A minibinder and its variants against Stage V sporulation protein S

The starting design was a helical minibinder of 73 residues, set against strands, loops and a helix of Stage V sporulation protein S from Bacillaceae. All structures and binding outcomes described here were computed rather than measured.

Target sequence: MEGIKMELVTLRVKTKSIPNKIGSAIAGMTKEGKSVVLQCIGNGAIGQATKAIAIANKFVSKEGFKFISEPVFIDLVIDEKERTGMKLLLSTVEAPVQETNE

Starting design: NSYEEAKSNVLAYLRGLGFVVTEDDVAELMDVVRKSGDVEKLREKMESLGLEPYEKDEAAEILMAIAEIIENQ

The two are predicted to dock like this:
């Protein structure tokens, strides 16, 4: 039977998160064989996470893959109040390497 | 070397909470805890490093955990 054994790492993202730091971490952890999830609370966090994914794609632009994301709503309890957050599940797909072959 | 061990343990603690943090970031946070022990100063430093807590009391919890690690609980 096929088994997939990957360490799942959930990274916090909020409005004040630094996209370059998050993007670098996504790229590095993925190269280490880890599966990365971005956990976002608030609309500003989603923007920072999206920027971080774009930055991660720049970091891996010559590696032969790119990131895609699957956004999923999650229910969280923050300060004893129910909040709706979002996880961005990251996956890799093969990147086209034939831009020069038209 | 108890300082380097404490720094390594703080790094692991913060990364376990989902923060993207470097050894230099950890050194700055430990410095705030040692010099002031002030929750609001720790919160301000964390935010300047892009390490924004989710919950209101989380900075206080982080401060206590860092202080305990420094003392080699």
């Amino acid at each position: 039977m096929e088994g997939i054994k990957m360490e799942l790492v959930t990274l916090r993202v909020k409005t004040k998160s630094i996209p370059n730091k998050i993007g670098s971490a996504i790229a590095g952890m993925t190269k280490e064989g880890k599966s990365v999830v971005l956990q976002c609370i608030g609309n500003g966090a989603i923007g920072q996470a999206t920027k971080a994914i774009a930055i991660a794609n720049k970091f891996v632009s010559k590696e032969g893959f790119k990131f895609i994301s699957e956004p999923v709503f999650i229910d969280l309890v923050i300060d004893e109040k129910e909040r709706t957050g979002m996880k961005l599940l990251l996956s890799t797909v093969e990147a086209p390497v034939q831009e020069t072959n038209e | 070397n108890s300082y380097e061990e404490a720094k390594s343990n703080v790094l692991a603690y913060l990364r376990g909470l989902g923060f993207v943090v470097t050894e230099d970031d950890v050194a700055e946070l430990m410095d705030v805890v040692r010099k002031s022990g002030d929750v609001e100063k720790l919160r301000e430093k964390m935010e300047s490093l892009g390490l924004e807590p989710y919950e209101k009391d989380e900075a206080a919890e982080i401060l206590m955990a860092i202080a305990e690690i420094i003392e080699n609980q």

Binder Leu17 and Gly18 hydrogen-bonded through their backbones to target Arg12, which also lay against binder Phe19 and paired with binder Glu58. Binder Val20 rested on target Leu11, Lys21, Ile22 and Ala25. Binder Asp25, Glu47 and Glu52 formed salt bridges with target Lys21, Lys16 and Lys14, respectively. Binder Tyr54 sat among target Arg12, Lys14, Ile41 and Ile78, while its neighbour Glu55 lay beside target Ile78 and Asp79. Each trial was built on the current lead, initially this design, and compared with it.

When the binder underwent E55S/E71K, its complex with the target was predicted to form far more readily. Binder Glu55 had held a negative charge beside target Asp79, whereas Ser55 hydrogen-bonded to it. Position 71 made no steady contact in either form, so relief of repulsion at 55 was the likelier cause, although neither change was tried alone. Elsewhere, backbone-mediated hydrogen bonds from binder Tyr54 to target Gln39 and from binder Lys56 to Asp79 were lost, and binder Asp57 came near Asp79. This variant became the current lead.

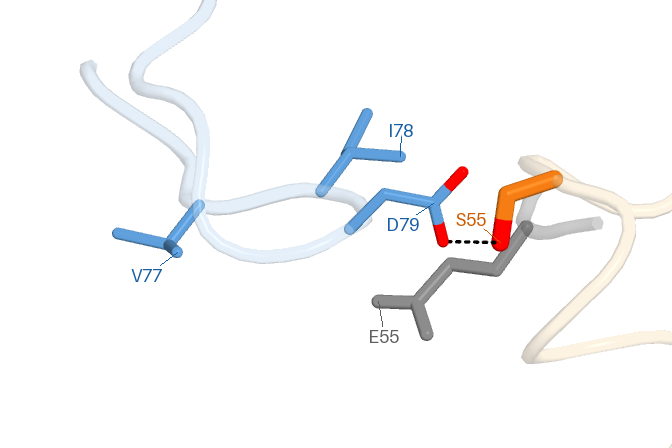
Close-up of E55S with target Val77, Ile78 and Asp79, showing the old side chain in gray, the new one in orange and the target residues in blue. These views use one predicted model apiece and draw its polar contacts as dashes; the text follows the consensus of the predictions, so the two can differ.

The E52W/Y54W variant, modelled with the target, seemed a far weaker binder. Binder Glu52 had paired with target Lys14 and bonded to the backbone of target Lys16, while binder Tyr54 had hydrogen-bonded to target Gln39. The variant could not be placed reliably. Lost charge and added bulk were both plausible causes, and neither change was kept.

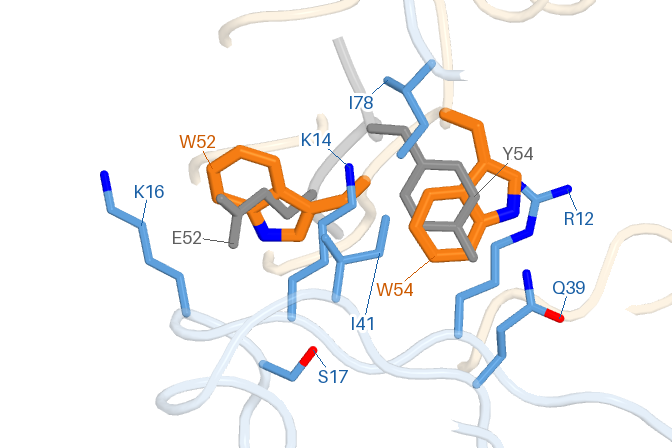
Close-up of E52W/Y54W with target Arg12, Lys14, Lys16, Gln39, Ile41 and Ile78.

The next trial considered E47R/E58D, which greatly worsened predicted binding. Binder Glu47 and Glu58 had formed salt bridges with target Lys16 and Arg12, and no dependable arrangement emerged once they were replaced. Arginine may have repelled Lys16, or the shorter aspartate may have fallen short of Arg12. The lead stood.

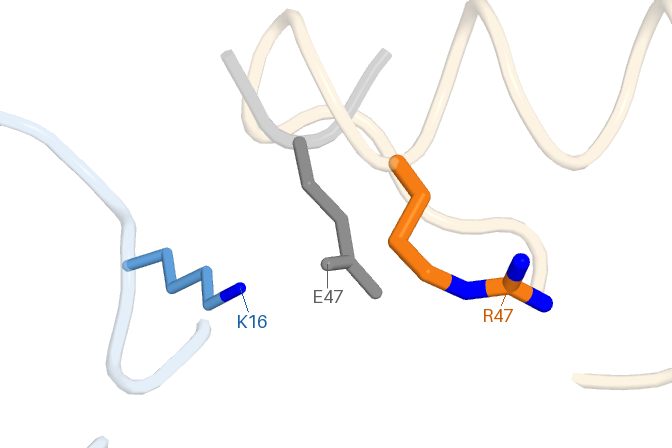
Close-up of E47R with target Lys16.

With Y54D in place, the binder fell far below the current lead in predicted binding. Asp54 formed salt bridges with target Arg12 and Lys14 and still touched Ile78, but lacked the tyrosine's contacts with target Ile41 and Gln39. Binder Glu52 also lost its pairing with Lys14 and its hold on target Lys16. Complementary charge was apparently a poor substitute for the ring's broad surface.

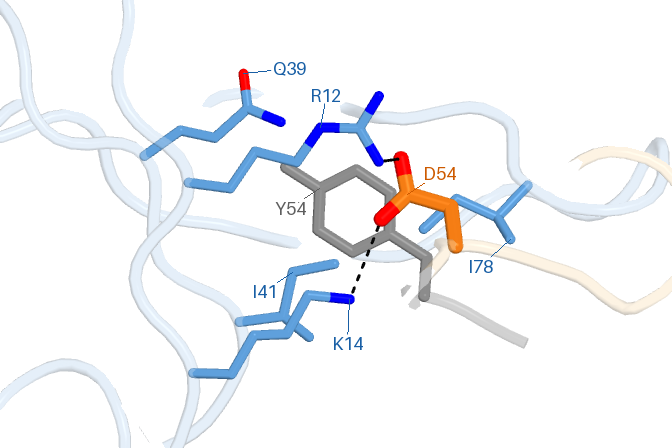
Close-up of Y54D with target Arg12, Lys14, Gln39, Ile41 and Ile78.

Following F19I/L49M, the modelled complex showed severely impaired binding. Binder Ile19 lay against target Arg12 as phenylalanine had, but Met49 lost the leucine's backbone hydrogen bond to target Lys21 and only grazed the target. Binder Glu52 slipped off target Lys16, and binder Tyr54 off target Lys14. These conservative changes may have displaced the loop carrying Glu52 and Tyr54, though their effects could not be separated.

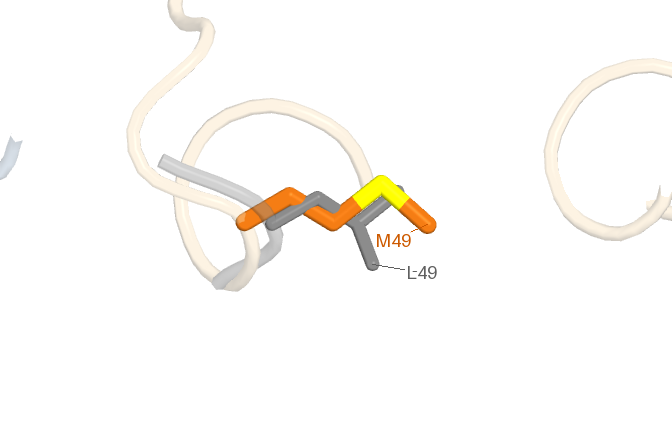
Close-up of L49M, with no target residue near enough to be drawn.

When the binder underwent L17Q/L49D, the complex was expected to form far less readily. Both leucines had bonded through their backbones, to target Arg12 and Lys21 respectively, and the variant found no convincing position on the target. Their hydrophobic side chains may have supported the binder's own fold, a role for which polar residues are poorly suited.

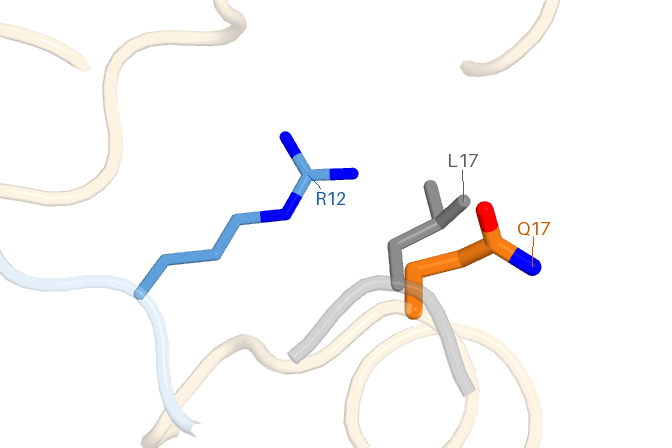
Close-up of L17Q with target Arg12.

The Y54N variant appeared in the model to be a weaker binder. Asn54 hydrogen-bonded to target Lys14 and touched Ile78, but gave up target Arg12, Gln39 and Ile41, while binder Glu52 lost its salt bridge to Lys14. The penalty was milder than with aspartate, yet it again suggested that a small polar group could not fill the tyrosine's place.

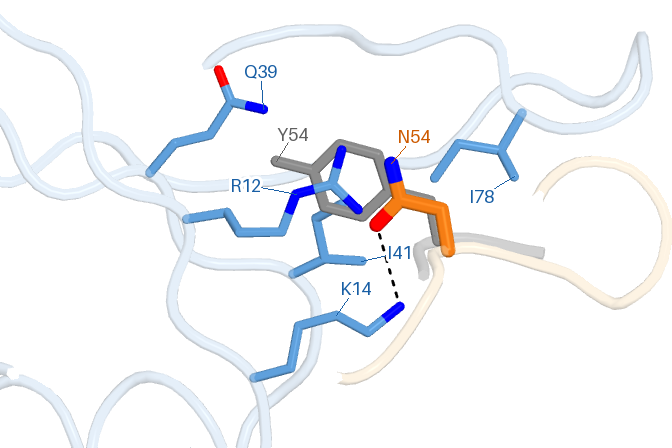
Close-up of Y54N with target Arg12, Lys14, Gln39, Ile41 and Ile78.

Next came F19K, which sharply worsened computed binding. Binder Phe19 had lain against target Arg12, and with lysine there the bound arrangement was uncertain. An aromatic ring can associate favorably with arginine's flat, charged end, whereas lysine would probably have set one positive charge against another.

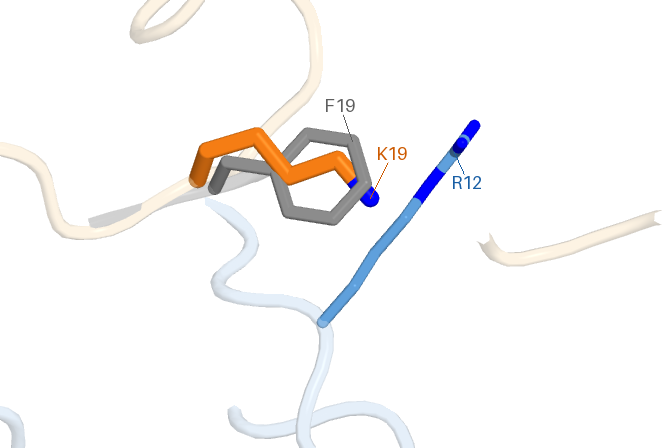
Close-up of F19K with target Arg12.

With L17F in place, the binder was predicted to underperform the current lead by a wide margin. Phe17 kept the backbone hydrogen bond to target Arg12 and added packing against it. However, binder Leu49 lost its bond to target Lys21, and binder Glu52 its bond to the backbone of target Lys16. The larger ring may have gained a local contact at the expense of the wider fit.

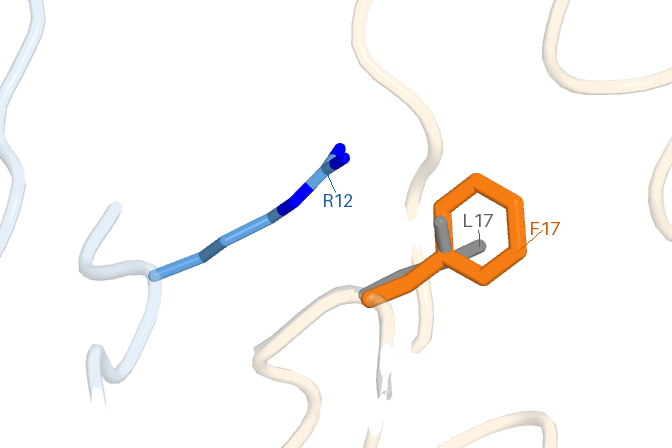
Close-up of L17F with target Arg12.

Following E47D/Y54D, the complex showed much poorer predicted binding. Binder Asp47 preserved the glutamate's packing and salt bridge with target Lys16. Binder Asp54 again paired with target Arg12 and Lys14 while giving up Ile41 and Gln39, and binder Glu52 again lost its bridge to Lys14. Since Y54D alone had been very costly, the trial said little about E47D.

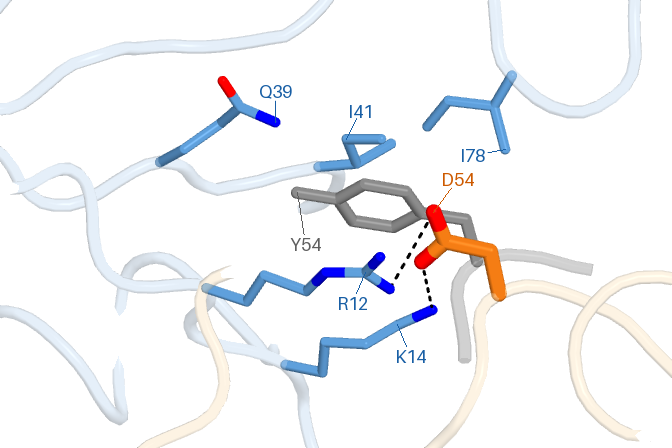
Close-up of Y54D, from E47D/Y54D, with target Arg12, Lys14, Gln39, Ile41 and Ile78.

When the binder underwent L17D/L51D, its complex was computed to form much less readily. Asp17 retained the backbone bond to target Arg12, and Asp51 paired with target Lys21, which leucine had only brushed. Binder Val20 and Gly50 gained backbone bonds to target Lys21 and Ser17. Against this, Val20 left target Ala25, and binder Glu52 lost its polar links to target Lys14 and Lys16. The new bonds apparently could not offset those losses or the removal of hydrophobic side chains.

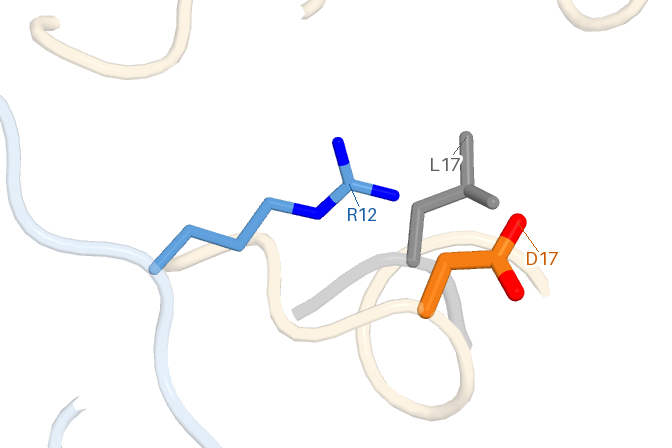
Close-up of L17D with target Arg12.

The P53W variant, as modelled, was seemingly a much weaker binder. In the current lead, binder Pro53 had only skimmed target Arg12 and Lys14, and the variant had no reliable placement, so contacts did not explain the result. Proline restricts the backbone and may have held binder Glu52 and Tyr54 in position.

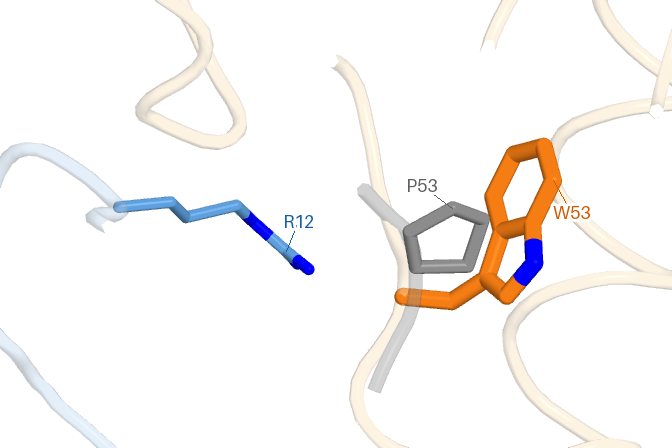
Close-up of P53W with target Arg12.

The following trial considered L49D/P53A, which greatly reduced predicted binding. Binder Asp49 lost the backbone bond to target Lys21, although binder Val20 gained one, and Ala53 stayed as peripheral as proline had been. Such modest shifts hardly accounted for the loss, which may have reflected poorer internal packing or a looser loop. The current lead still carried only E55S/E71K.

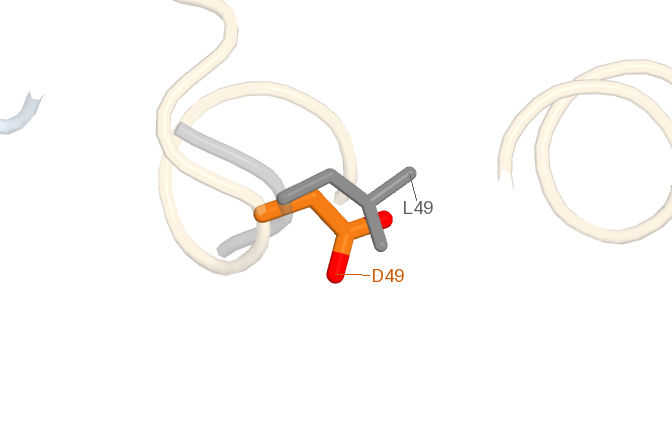
Close-up of L49D, with no target residue near enough to be drawn.

With G18I in place, the binder outperformed the current lead in predicted binding. Binder Ile18 kept the glycine's backbone-to-backbone hydrogen bond with target Arg12 and laid its side chain across target Thr10, Leu11, Arg12 and Gln39. Covering this surface probably outweighed the lost contact between binder Val20 and target Lys21. The change was carried forward.

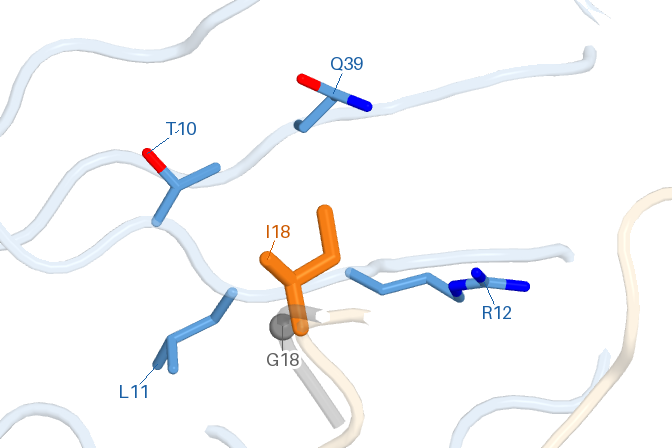
Close-up of G18I with target Thr10, Leu11, Arg12 and Gln39.

Following D57R, the modelled complex showed improved binding. Binder Asp57 had pressed a negative charge against target Asp79. Arg57 stayed in contact and formed salt bridges with target Asp79 and Glu80, plausibly turning repulsion into attraction along this acidic loop. This variant became the current lead.

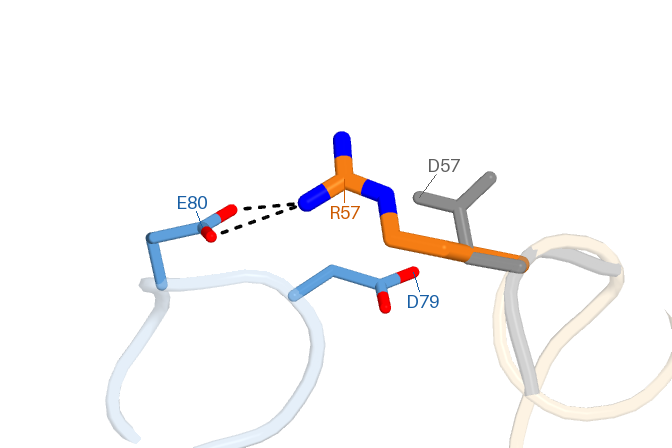
Close-up of D57R with target Asp79 and Glu80.

When the binder underwent I18M, the complex was predicted to form about as readily. Met18 kept the backbone bond to target Arg12 and covered target Thr10, Leu11 and Gln39, though it no longer packed against Arg12. Either hydrophobic shape seemed to serve, and the lead retained isoleucine.

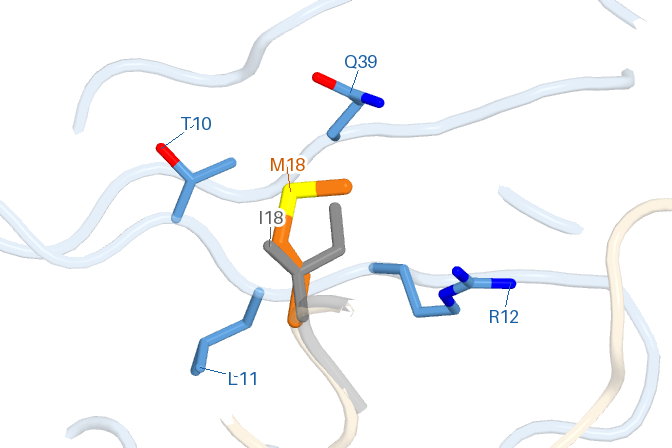
Close-up of I18M with target Thr10, Leu11, Arg12 and Gln39.

The S48M/Y54W variant, modelled with the target, looked a far weaker binder. Binder position 48 scarcely reached target Ile18 in either form. Trp54 still lay against target Arg12, Lys14, Ile41 and Ile78 but lacked the hydrogen bond to Gln39, and binder Glu47 lost its salt bridge to target Lys16. An aromatic surface alone may have been insufficient at 54, although S48M could have contributed. Both changes were dropped.

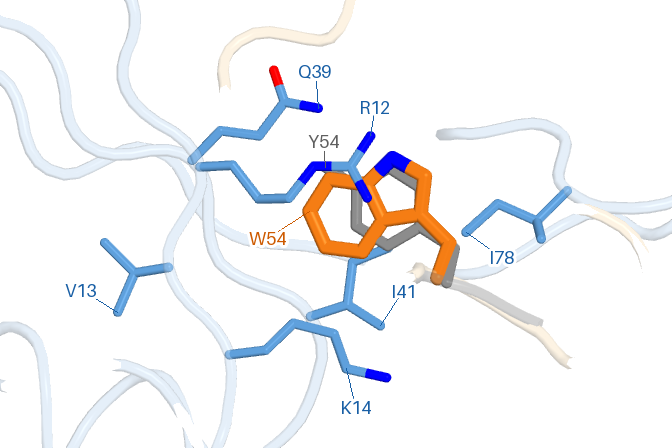
Close-up of Y54W with target Arg12, Val13, Lys14, Gln39, Ile41 and Ile78.

Next came I18T/E52Y, which severely worsened computed binding. No trustworthy arrangement remained for comparison. Threonine offered less hydrophobic surface than binder Ile18 had presented to target Thr10 and Leu11. Tyrosine lacked the carboxylate of binder Glu52, which had bonded to the backbone of target Thr15 and Lys16. Either loss could have mattered.

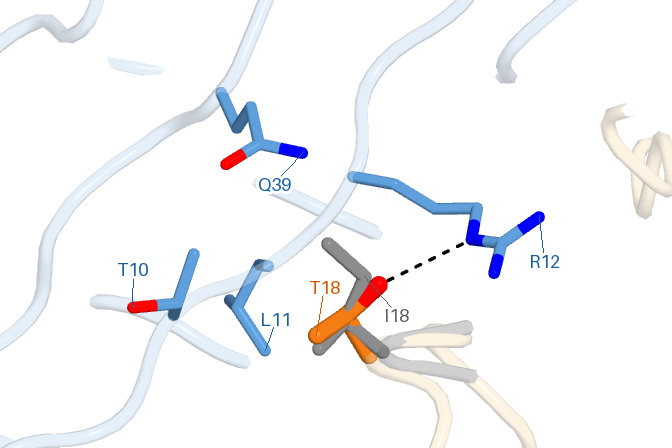
Close-up of I18T with target Thr10, Leu11, Arg12 and Gln39.

With E58L in place, the binder was predicted to trail far behind the current lead. Binder Glu58 had formed a salt bridge with target Arg12, which leucine could not supply, and the variant could not be positioned with confidence. Because this change came alone, it pointed to the charge pair as an important anchor.

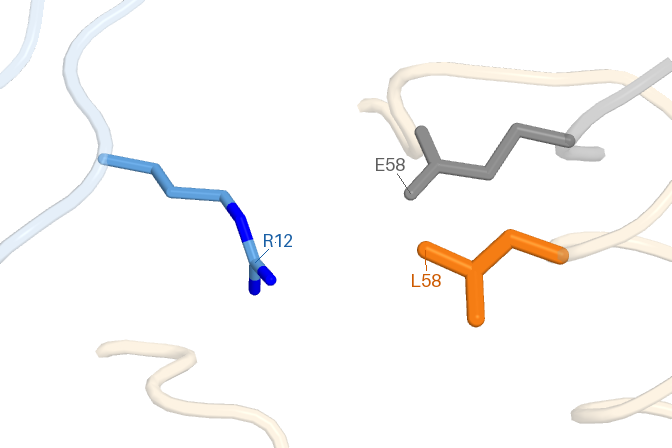
Close-up of E58L with target Arg12.

The best design of the series carried G18I/E55S/D57R/E71K. Its interface was modelled with confidence, and it was predicted to bind far better than the starting design.

Final design: NSYEEAKSNVLAYLRGLIFVVTEDDVAELMDVVRKSGDVEKLREKMESLGLEPYSKREAAEILMAIAEIIKNQ

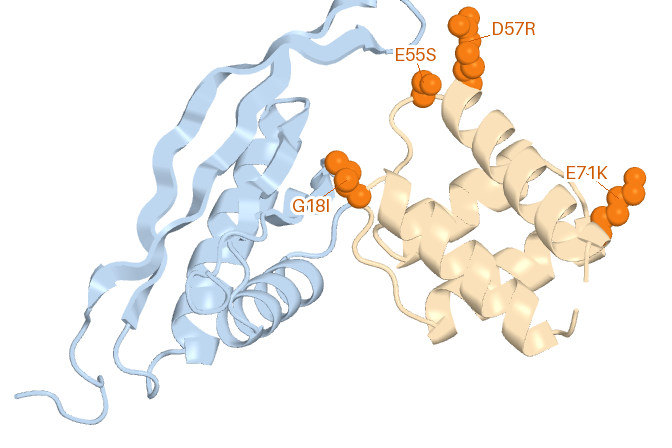
The whole final complex, with the target in pale blue, the binder in pale orange and the side chains that differ from the start as orange spheres.

The predictions favored a binder that surrounded target Arg12, with backbone hydrogen bonds from binder positions 17 and 18, phenylalanine at 19 and glutamate at 58. Isoleucine or methionine at 18 covered the adjoining target strands. Tyrosine was preferred at binder position 54, where it combined broad packing with a hydrogen bond to target Gln39.

They also favored matching charge region by region. Binder Glu47 and Glu52 suited the basic loop bearing target Lys14 and Lys16, while serine at 55 and arginine at 57 suited the acidic loop bearing target Asp79 and Glu80. Binder Val20 and Asp25 met the target helix but were never varied, and Lys71 had no evident role at the interface.

The predictions disfavored like charges facing each other, small polar residues at 54, and added bulk at 17 or 53. Every variant that replaced binder Leu17, Leu49, Leu51 or Pro53 fared far worse, often alongside another change, suggesting that residues with little side-chain contact helped shape the binding surface. New salt bridges brought no predicted benefit when they came at the cost of existing packing and hydrogen bonds.